The target is a bacterial stress-response A/B barrel domain-containing protein.

Target sequence: MASPLWQGADMLHHVVLLRFTAATTPSDIAEISQRFAALPARIAGIQSFAGGPDCSPEGLQQGFTHGWLLSFADAAARDGYLHHPAHLDFVSFLKPFVDDVLVSDFHAS

Starting minibinder: MSPLEFMRIYNRELSRVRSREDRRRLKRLARRLAERIEGEEGERQRREFERIFSRSEPTLADAEEFRGSVIYDFLKKI

The two are predicted to dock like this:
Amino acid sequence: MASPLWQGADMLHHVVLLRFTAATTPSDIAEISQRFAALPARIAGIQSFAGGPDCSPEGLQQGFTHGWLLSFADAAARDGYLHHPAHLDFVSFLKPFVDDVLVSDFHAS
Amino acid sequence: MSPLEFMRIYNRELSRVRSREDRRRLKRLARRLAERIEGEEGERQRREFERIFSRSEPTLADAEEFRGSVIYDFLKKI
């Protein structure tokens, strides 16, 4: 059996920033955060998960108060996550609370 | 102007709706947004626009429902 070729920092990172509607409460955001954090146990391929409220002092958040960072081995794993029923169920729950979203994917260098 | 930028303009104008004429103006903006989204997502949003804004006089609830329909297409990417 050939040894795997180790490329190190070839992980795919998936950044999500959310801006919530004015009617969204802290209690709503807590439930959103809990449901999002539950996805790694239900969806194979999420290798790491972190998220929380913005704490940048620079004032450049443009209303995006919360962020999450997920990692995947590759694009196929990320695509499997995006199409997974549990993810789509979460998105349907999330929909009424969000007025903007920013997503950025990149490979670590 | 990208479809996402157009949607962001929609959200801003929705937050400013106060009158019947504001709701009518917002409906016209929603139609333009739906026409500028390409592909399968655009086809879905044009169908949703017609379903949601089916009455001659748009309501605030219609406008909020259309917001949800459009943002869902972007939220599927999170």

All structures and effects described here were computed, and none was measured by experiment.

R67Y/F74W was predicted to be very harmful. Binder R67 had hydrogen-bonded to the backbone of target V98, while F74 only grazed target V101. The model could not place the variant reliably. Losing arginine's long reach to the backbone may have mattered, as may tryptophan's bulk.

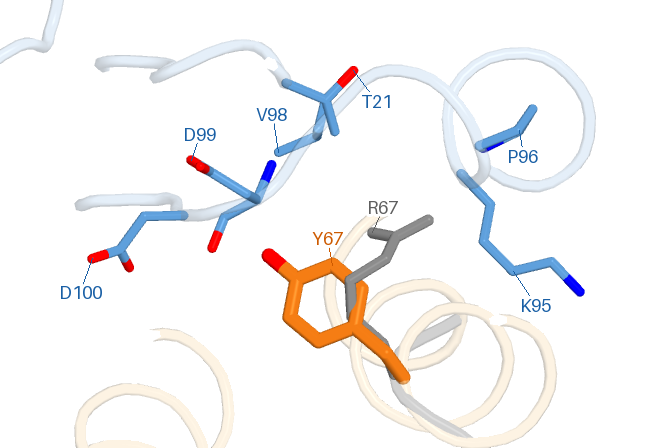
R67Y laid onto the earlier pose near target K95, V98 and D99, with the old side chain gray, the new one orange and target residues blue. Throughout, dashed lines are the polar contacts of just the one model drawn; the text goes by what most predictions agree on, which may be fewer bonds.

P3L/D73P also left the binder far less likely to bind, by the model. Neither original residue had a steady target contact, so lost contacts do not explain the uncertain pose. Proline lacks a backbone amide hydrogen and may have disrupted the binder's helix 4, which carried most of the interface.

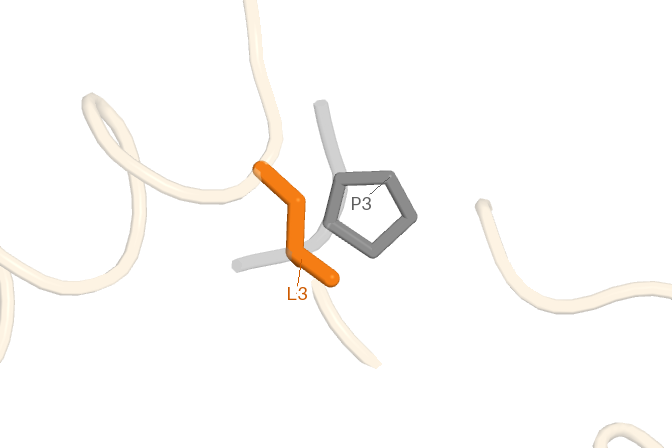
P3L laid onto the earlier pose, with no target residue close enough to draw.

G68V/L75H was predicted to do substantial harm. Binder G68 had only brushed target K95, but L75 sat against target L94, K95, V98 and V101. No dependable pose emerged, and a polar histidine was plausibly a poor match for that largely hydrophobic patch.

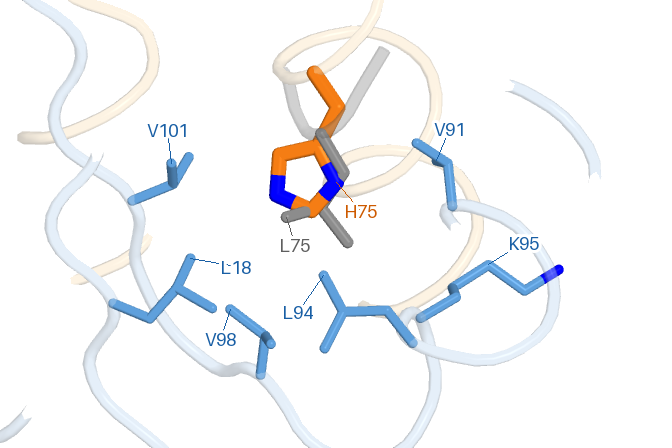
L75H overlaid on the earlier pose beside target L94, K95, V98 and V101.

R28E/G68Q was predicted to be very helpful and became the incumbent. In binder helix 4, Q68 packed against target K95 and P96, filling space that glycine could not. Neighboring binder R67 gained hydrogen bonds to the backbones of the same two residues. Position 28, in helix 2, had no steady target contact before or after, so the glutamine seems the likelier contributor, though it was not tested alone.

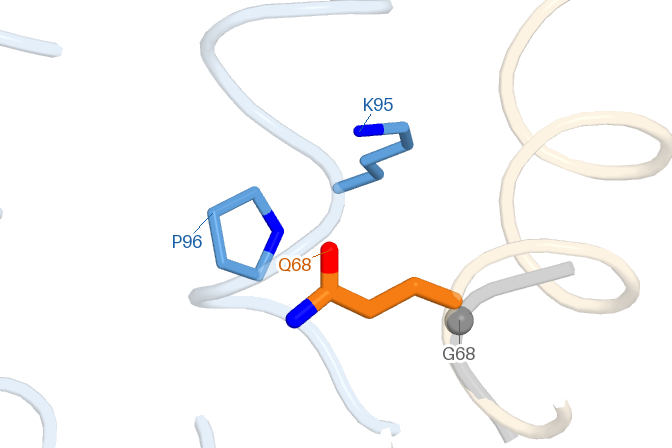
G68Q beside target K95 and P96.

N11R/E28R/Q68G was much less likely to bind than the incumbent, by the model, and had no reliable pose. It undid both adopted mutations, removing the side chain that rested on target K95 and P96. It also replaced N11 in binder helix 1, which had hydrogen-bonded to the backbone of target D99.

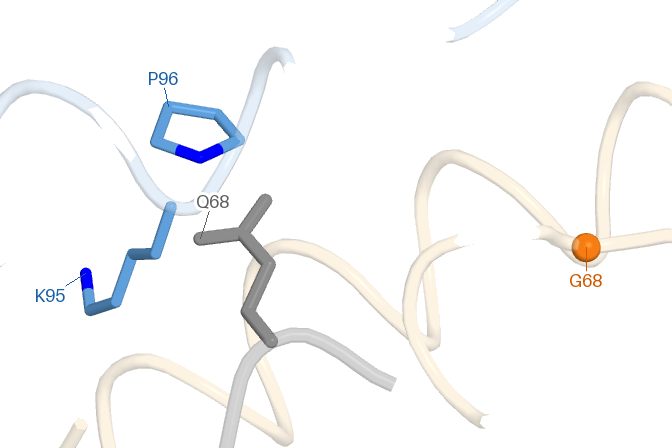
Q68G laid onto the earlier pose near target K95 and P96.

For N11L/Y72Q/K77E, the prediction was severe harm, with the binder's placement uncertain. Leucine's side chain could not make N11's hydrogen bond to target D99, and glutamine lacked the broad ring that Y72 had laid against target V91, S92 and K95. Binder K77 had only lightly touched target H14, L82 and V103, so the other two mutations are the more obvious suspects.

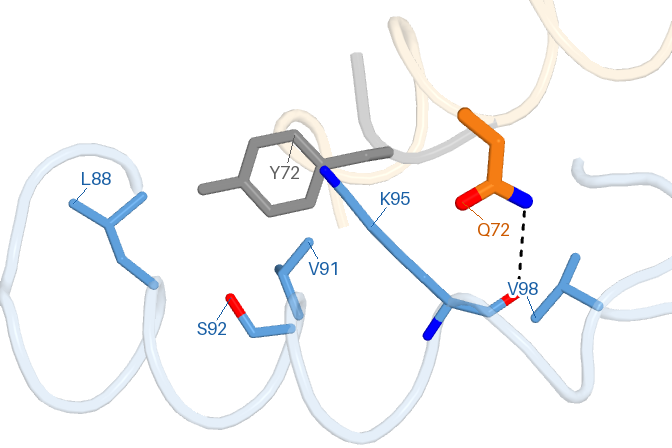
Y72Q near target V91, S92 and K95.

L4K/I71Y/K76Q was predicted to be very harmful as well. Binder L4 had packed against target V101, I71 against target K95 and V98, and K76 against target L88. Adding charge at the first site, adding bulk at the second or shortening the third could each have spoiled the fit, but the pose was too doubtful to say.

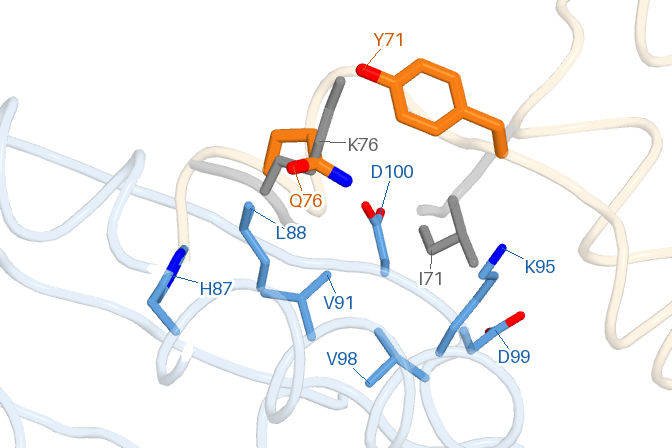
K76Q and I71Y near target L88, K95 and V98.

R8N/R67F made binding far less likely, by the model. Binder R8 had packed against target D100 and formed a salt bridge with it, while R67 had hydrogen-bonded to the backbones of target K95, P96 and V98. Neither replacement held a steady contact, and binder Q68 lost its packing on target P96. Asparagine is short and neutral, and a phenyl ring donates no hydrogen bonds, so both probably lacked what arginine had supplied.

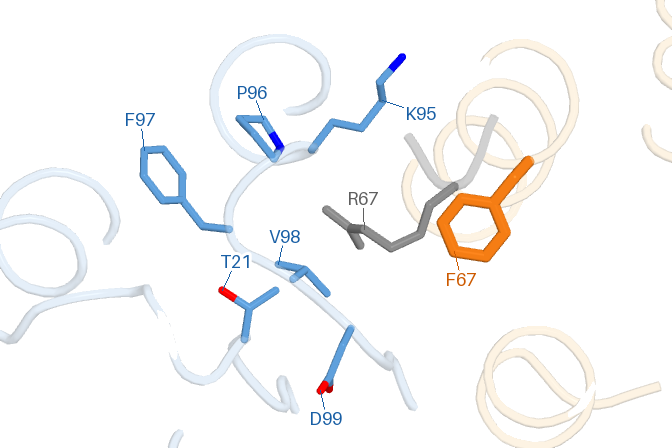
R67F near target K95, P96 and V98.

R8Q/F74E was predicted to be strongly harmful and yielded no trustworthy pose. Glutamine, though longer than asparagine, still could not form a salt bridge with target D100. Binder F74 had scarcely met target V101, but a charged replacement might have disturbed the binder's own packing.

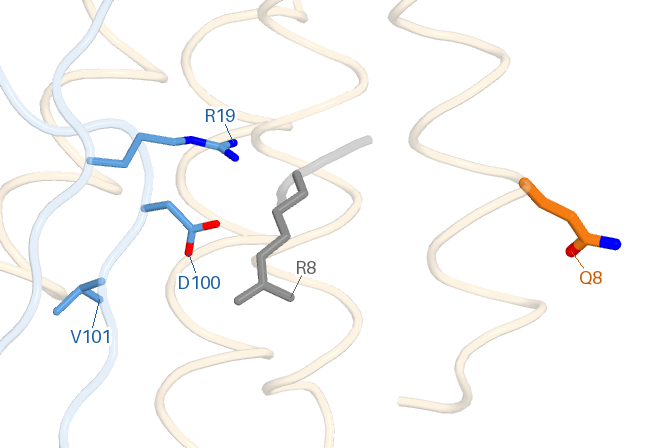
R8Q overlaid on the earlier pose near target R19, D100 and V101.

E43R/Q68S was predicted to be harmful, though less dramatically. Binder S68 still packed against target K95 but no longer reached P96, while binder N11 gained packing on target D99. Position 43, in helix 3, had no steady target contact either way, which suggests that side-chain length at 68 mattered.

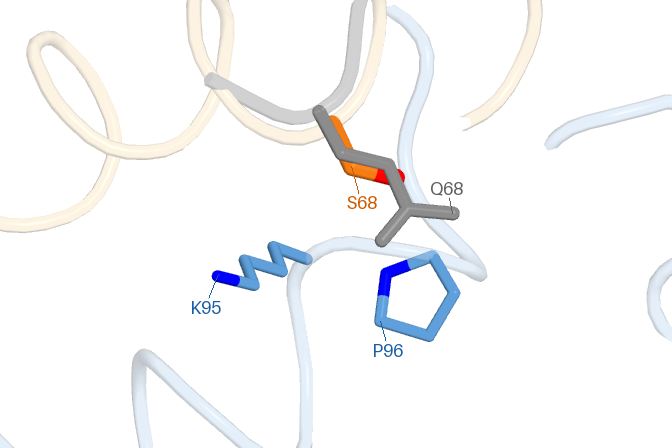
Q68S beside target K95 and P96.

K76F/I78Q was much less likely to bind, by the model, which could not settle on a pose. Binder K76 had rested on target L88. The terminal I78 had packed against target V16 while its backbone hydrogen-bonded to target H14 and Y81. Glutamine could in principle keep those bonds, but would be a poorer partner for valine.

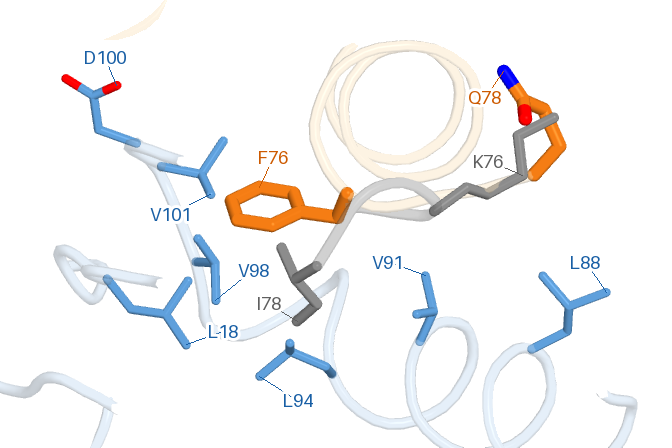
I78Q and K76F laid onto the earlier pose near target L88, V91 and V101.

S15R/R23Y/Q45F was predicted to be helpful and took over as the incumbent. Binder S15, in helix 1, had made no steady contact, whereas R15 formed a salt bridge with target D99, despite lying near the like-charged target R19. Binder I71 shifted its packing from target K95 to D99, L75 gained target V91, and Y72 lost target S92. Positions 23 and 45 had no steady target contact before or after, making the salt bridge a plausible but unproven source of the gain.

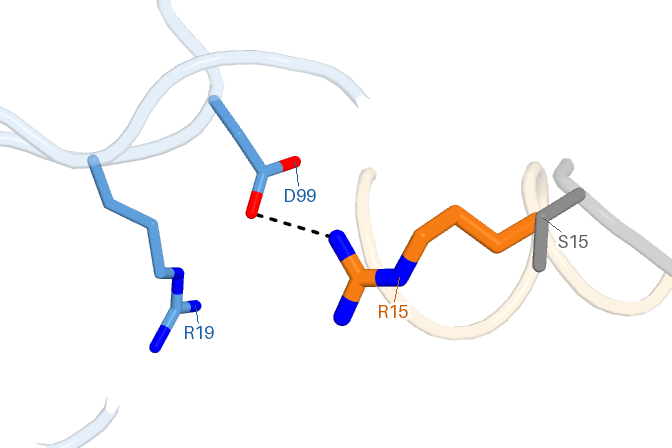
S15R beside target R19 and D99.

Against this new incumbent, M7L/R15S/Q68G was predicted to be very harmful. Binder M7 had packed against target D100, but leucine only grazed D99. Serine gave up the salt bridge to target D99, and glycine lost target P96 and barely met K95. New packing by binder R67 on target D99 and by I71 on target D100 apparently did not compensate.

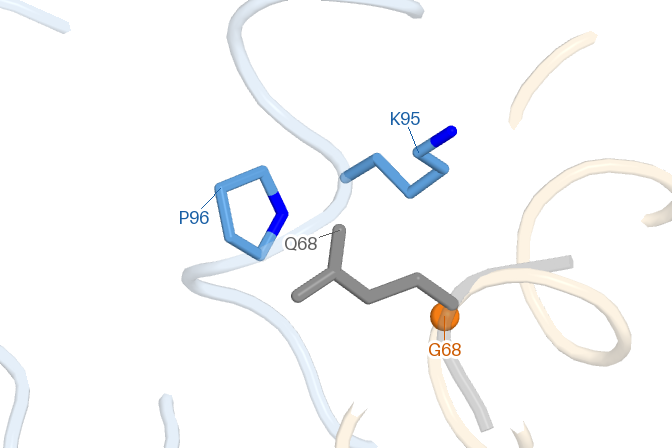
Q68G beside target K95 and P96.

L75Y/K77V/I78L left the binder far less likely to bind, by the model, with no convincing pose. Tyrosine may have been too large or polar for L75's place among target V91, L94, K95, V98 and V101. The other mutations may have shifted the binder's tail, where the backbones of K77 and I78 had both hydrogen-bonded to target H14.

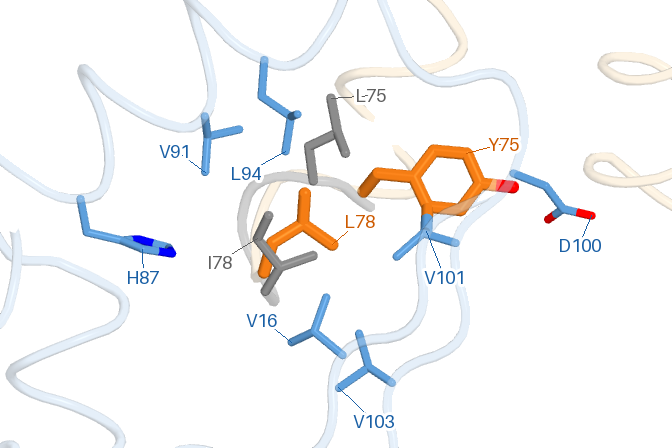
I78L and L75Y near target V16, V91, L94 and V101.

R15E/I71A was predicted to do serious harm. Binder E15 could not form the salt bridge with target D99 and merely brushed target A22, so the nearby target R19 evidently offered no substitute. Alanine lost I71's packing on target V98 and D99, probably by being too short, and binder L75 lost target V91.

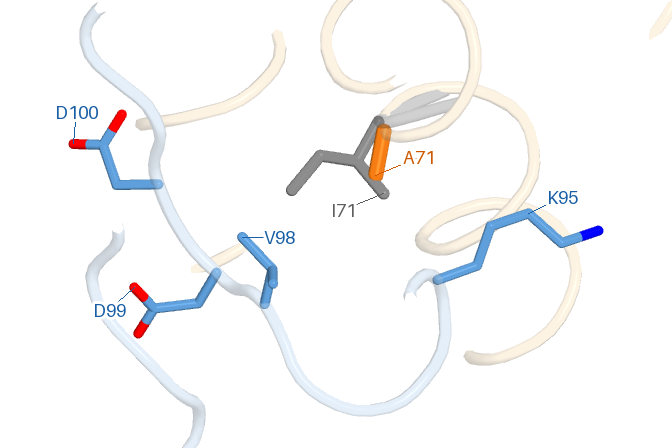
I71A near target V98 and D99.

M7V/I71V/L75H was much less likely to bind, by the model. It trimmed the binder side chains that had met target D100 and V98, and again put histidine into the hydrophobic patch around target L94 and V101. As with the earlier replacements of L75, the pose was unreliable.

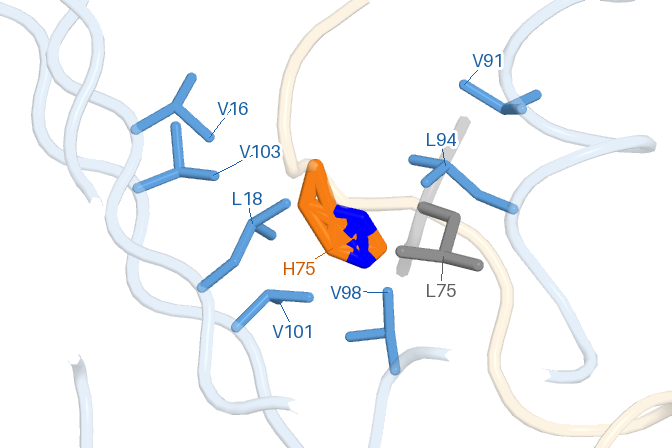
L75H laid onto the earlier pose among target V91, L94, V98 and V101.

I71F/K76I was predicted to be very harmful. Binder F71 kept target V98 and D99 and added D100 and V101, while I76 still packed against target L88. However, binder R67 lost its hydrogen bond to the backbone of target P96, and L75 lost target V91 and L94. The larger ring may have nudged helix 4 out of place, gaining contacts at its neighbors' expense.

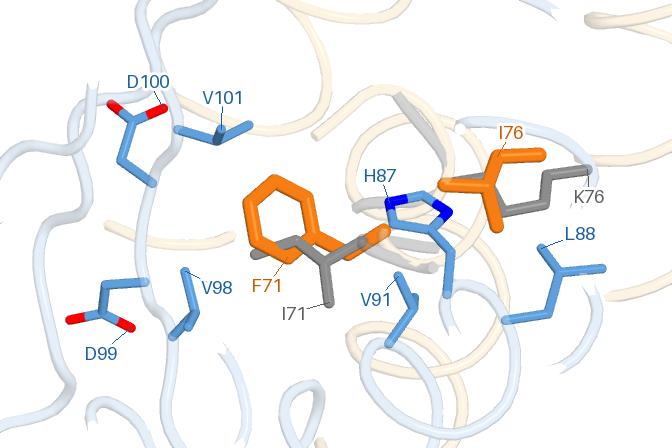
I71F and K76I near target L88, V98, D99, D100 and V101.

The best design overall was the one carrying S15R/R23Y/R28E/Q45F/G68Q. By the model, it was far more likely to bind than the start, and its interface was predicted with confidence.

Final minibinder: MSPLEFMRIYNRELRRVRSREDYRRLKELARRLAERIEGEEGERFRREFERIFSRSEPTLADAEEFRQSVIYDFLKKI

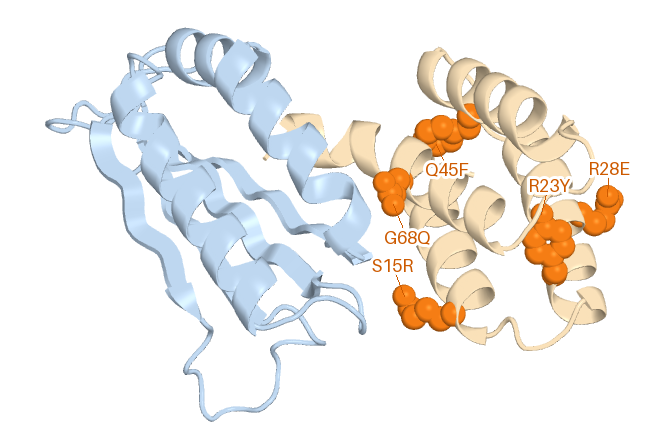
The final complex, with the target pale blue, the binder pale orange and side chains that differ from the start as orange spheres.

Since mutations always came in groups, the preferences at single positions are inferences. In binder helix 4, the predictions favor medium-sized aliphatic residues at I71 and L75 against the target surface around V98, with Y72's ring on target V91 and K95 and K76 on target L88. They favor arginine at binder 67 to hydrogen-bond with the backbones of target K95, P96 and V98, and a side chain as long as glutamine at 68 to reach P96. At the binder's tail, they favor keeping I78 against target V16 and the backbone within reach of target H14 and Y81.

In binder helix 1, the predictions favor R8 and R15 paired with target D100 and D99, supported by M7's packing and N11's hydrogen bond. They disfavor removing those positive charges or R67, shrinking position 68, changing the size of I71, putting a polar ring at 75, or placing proline within helix 4.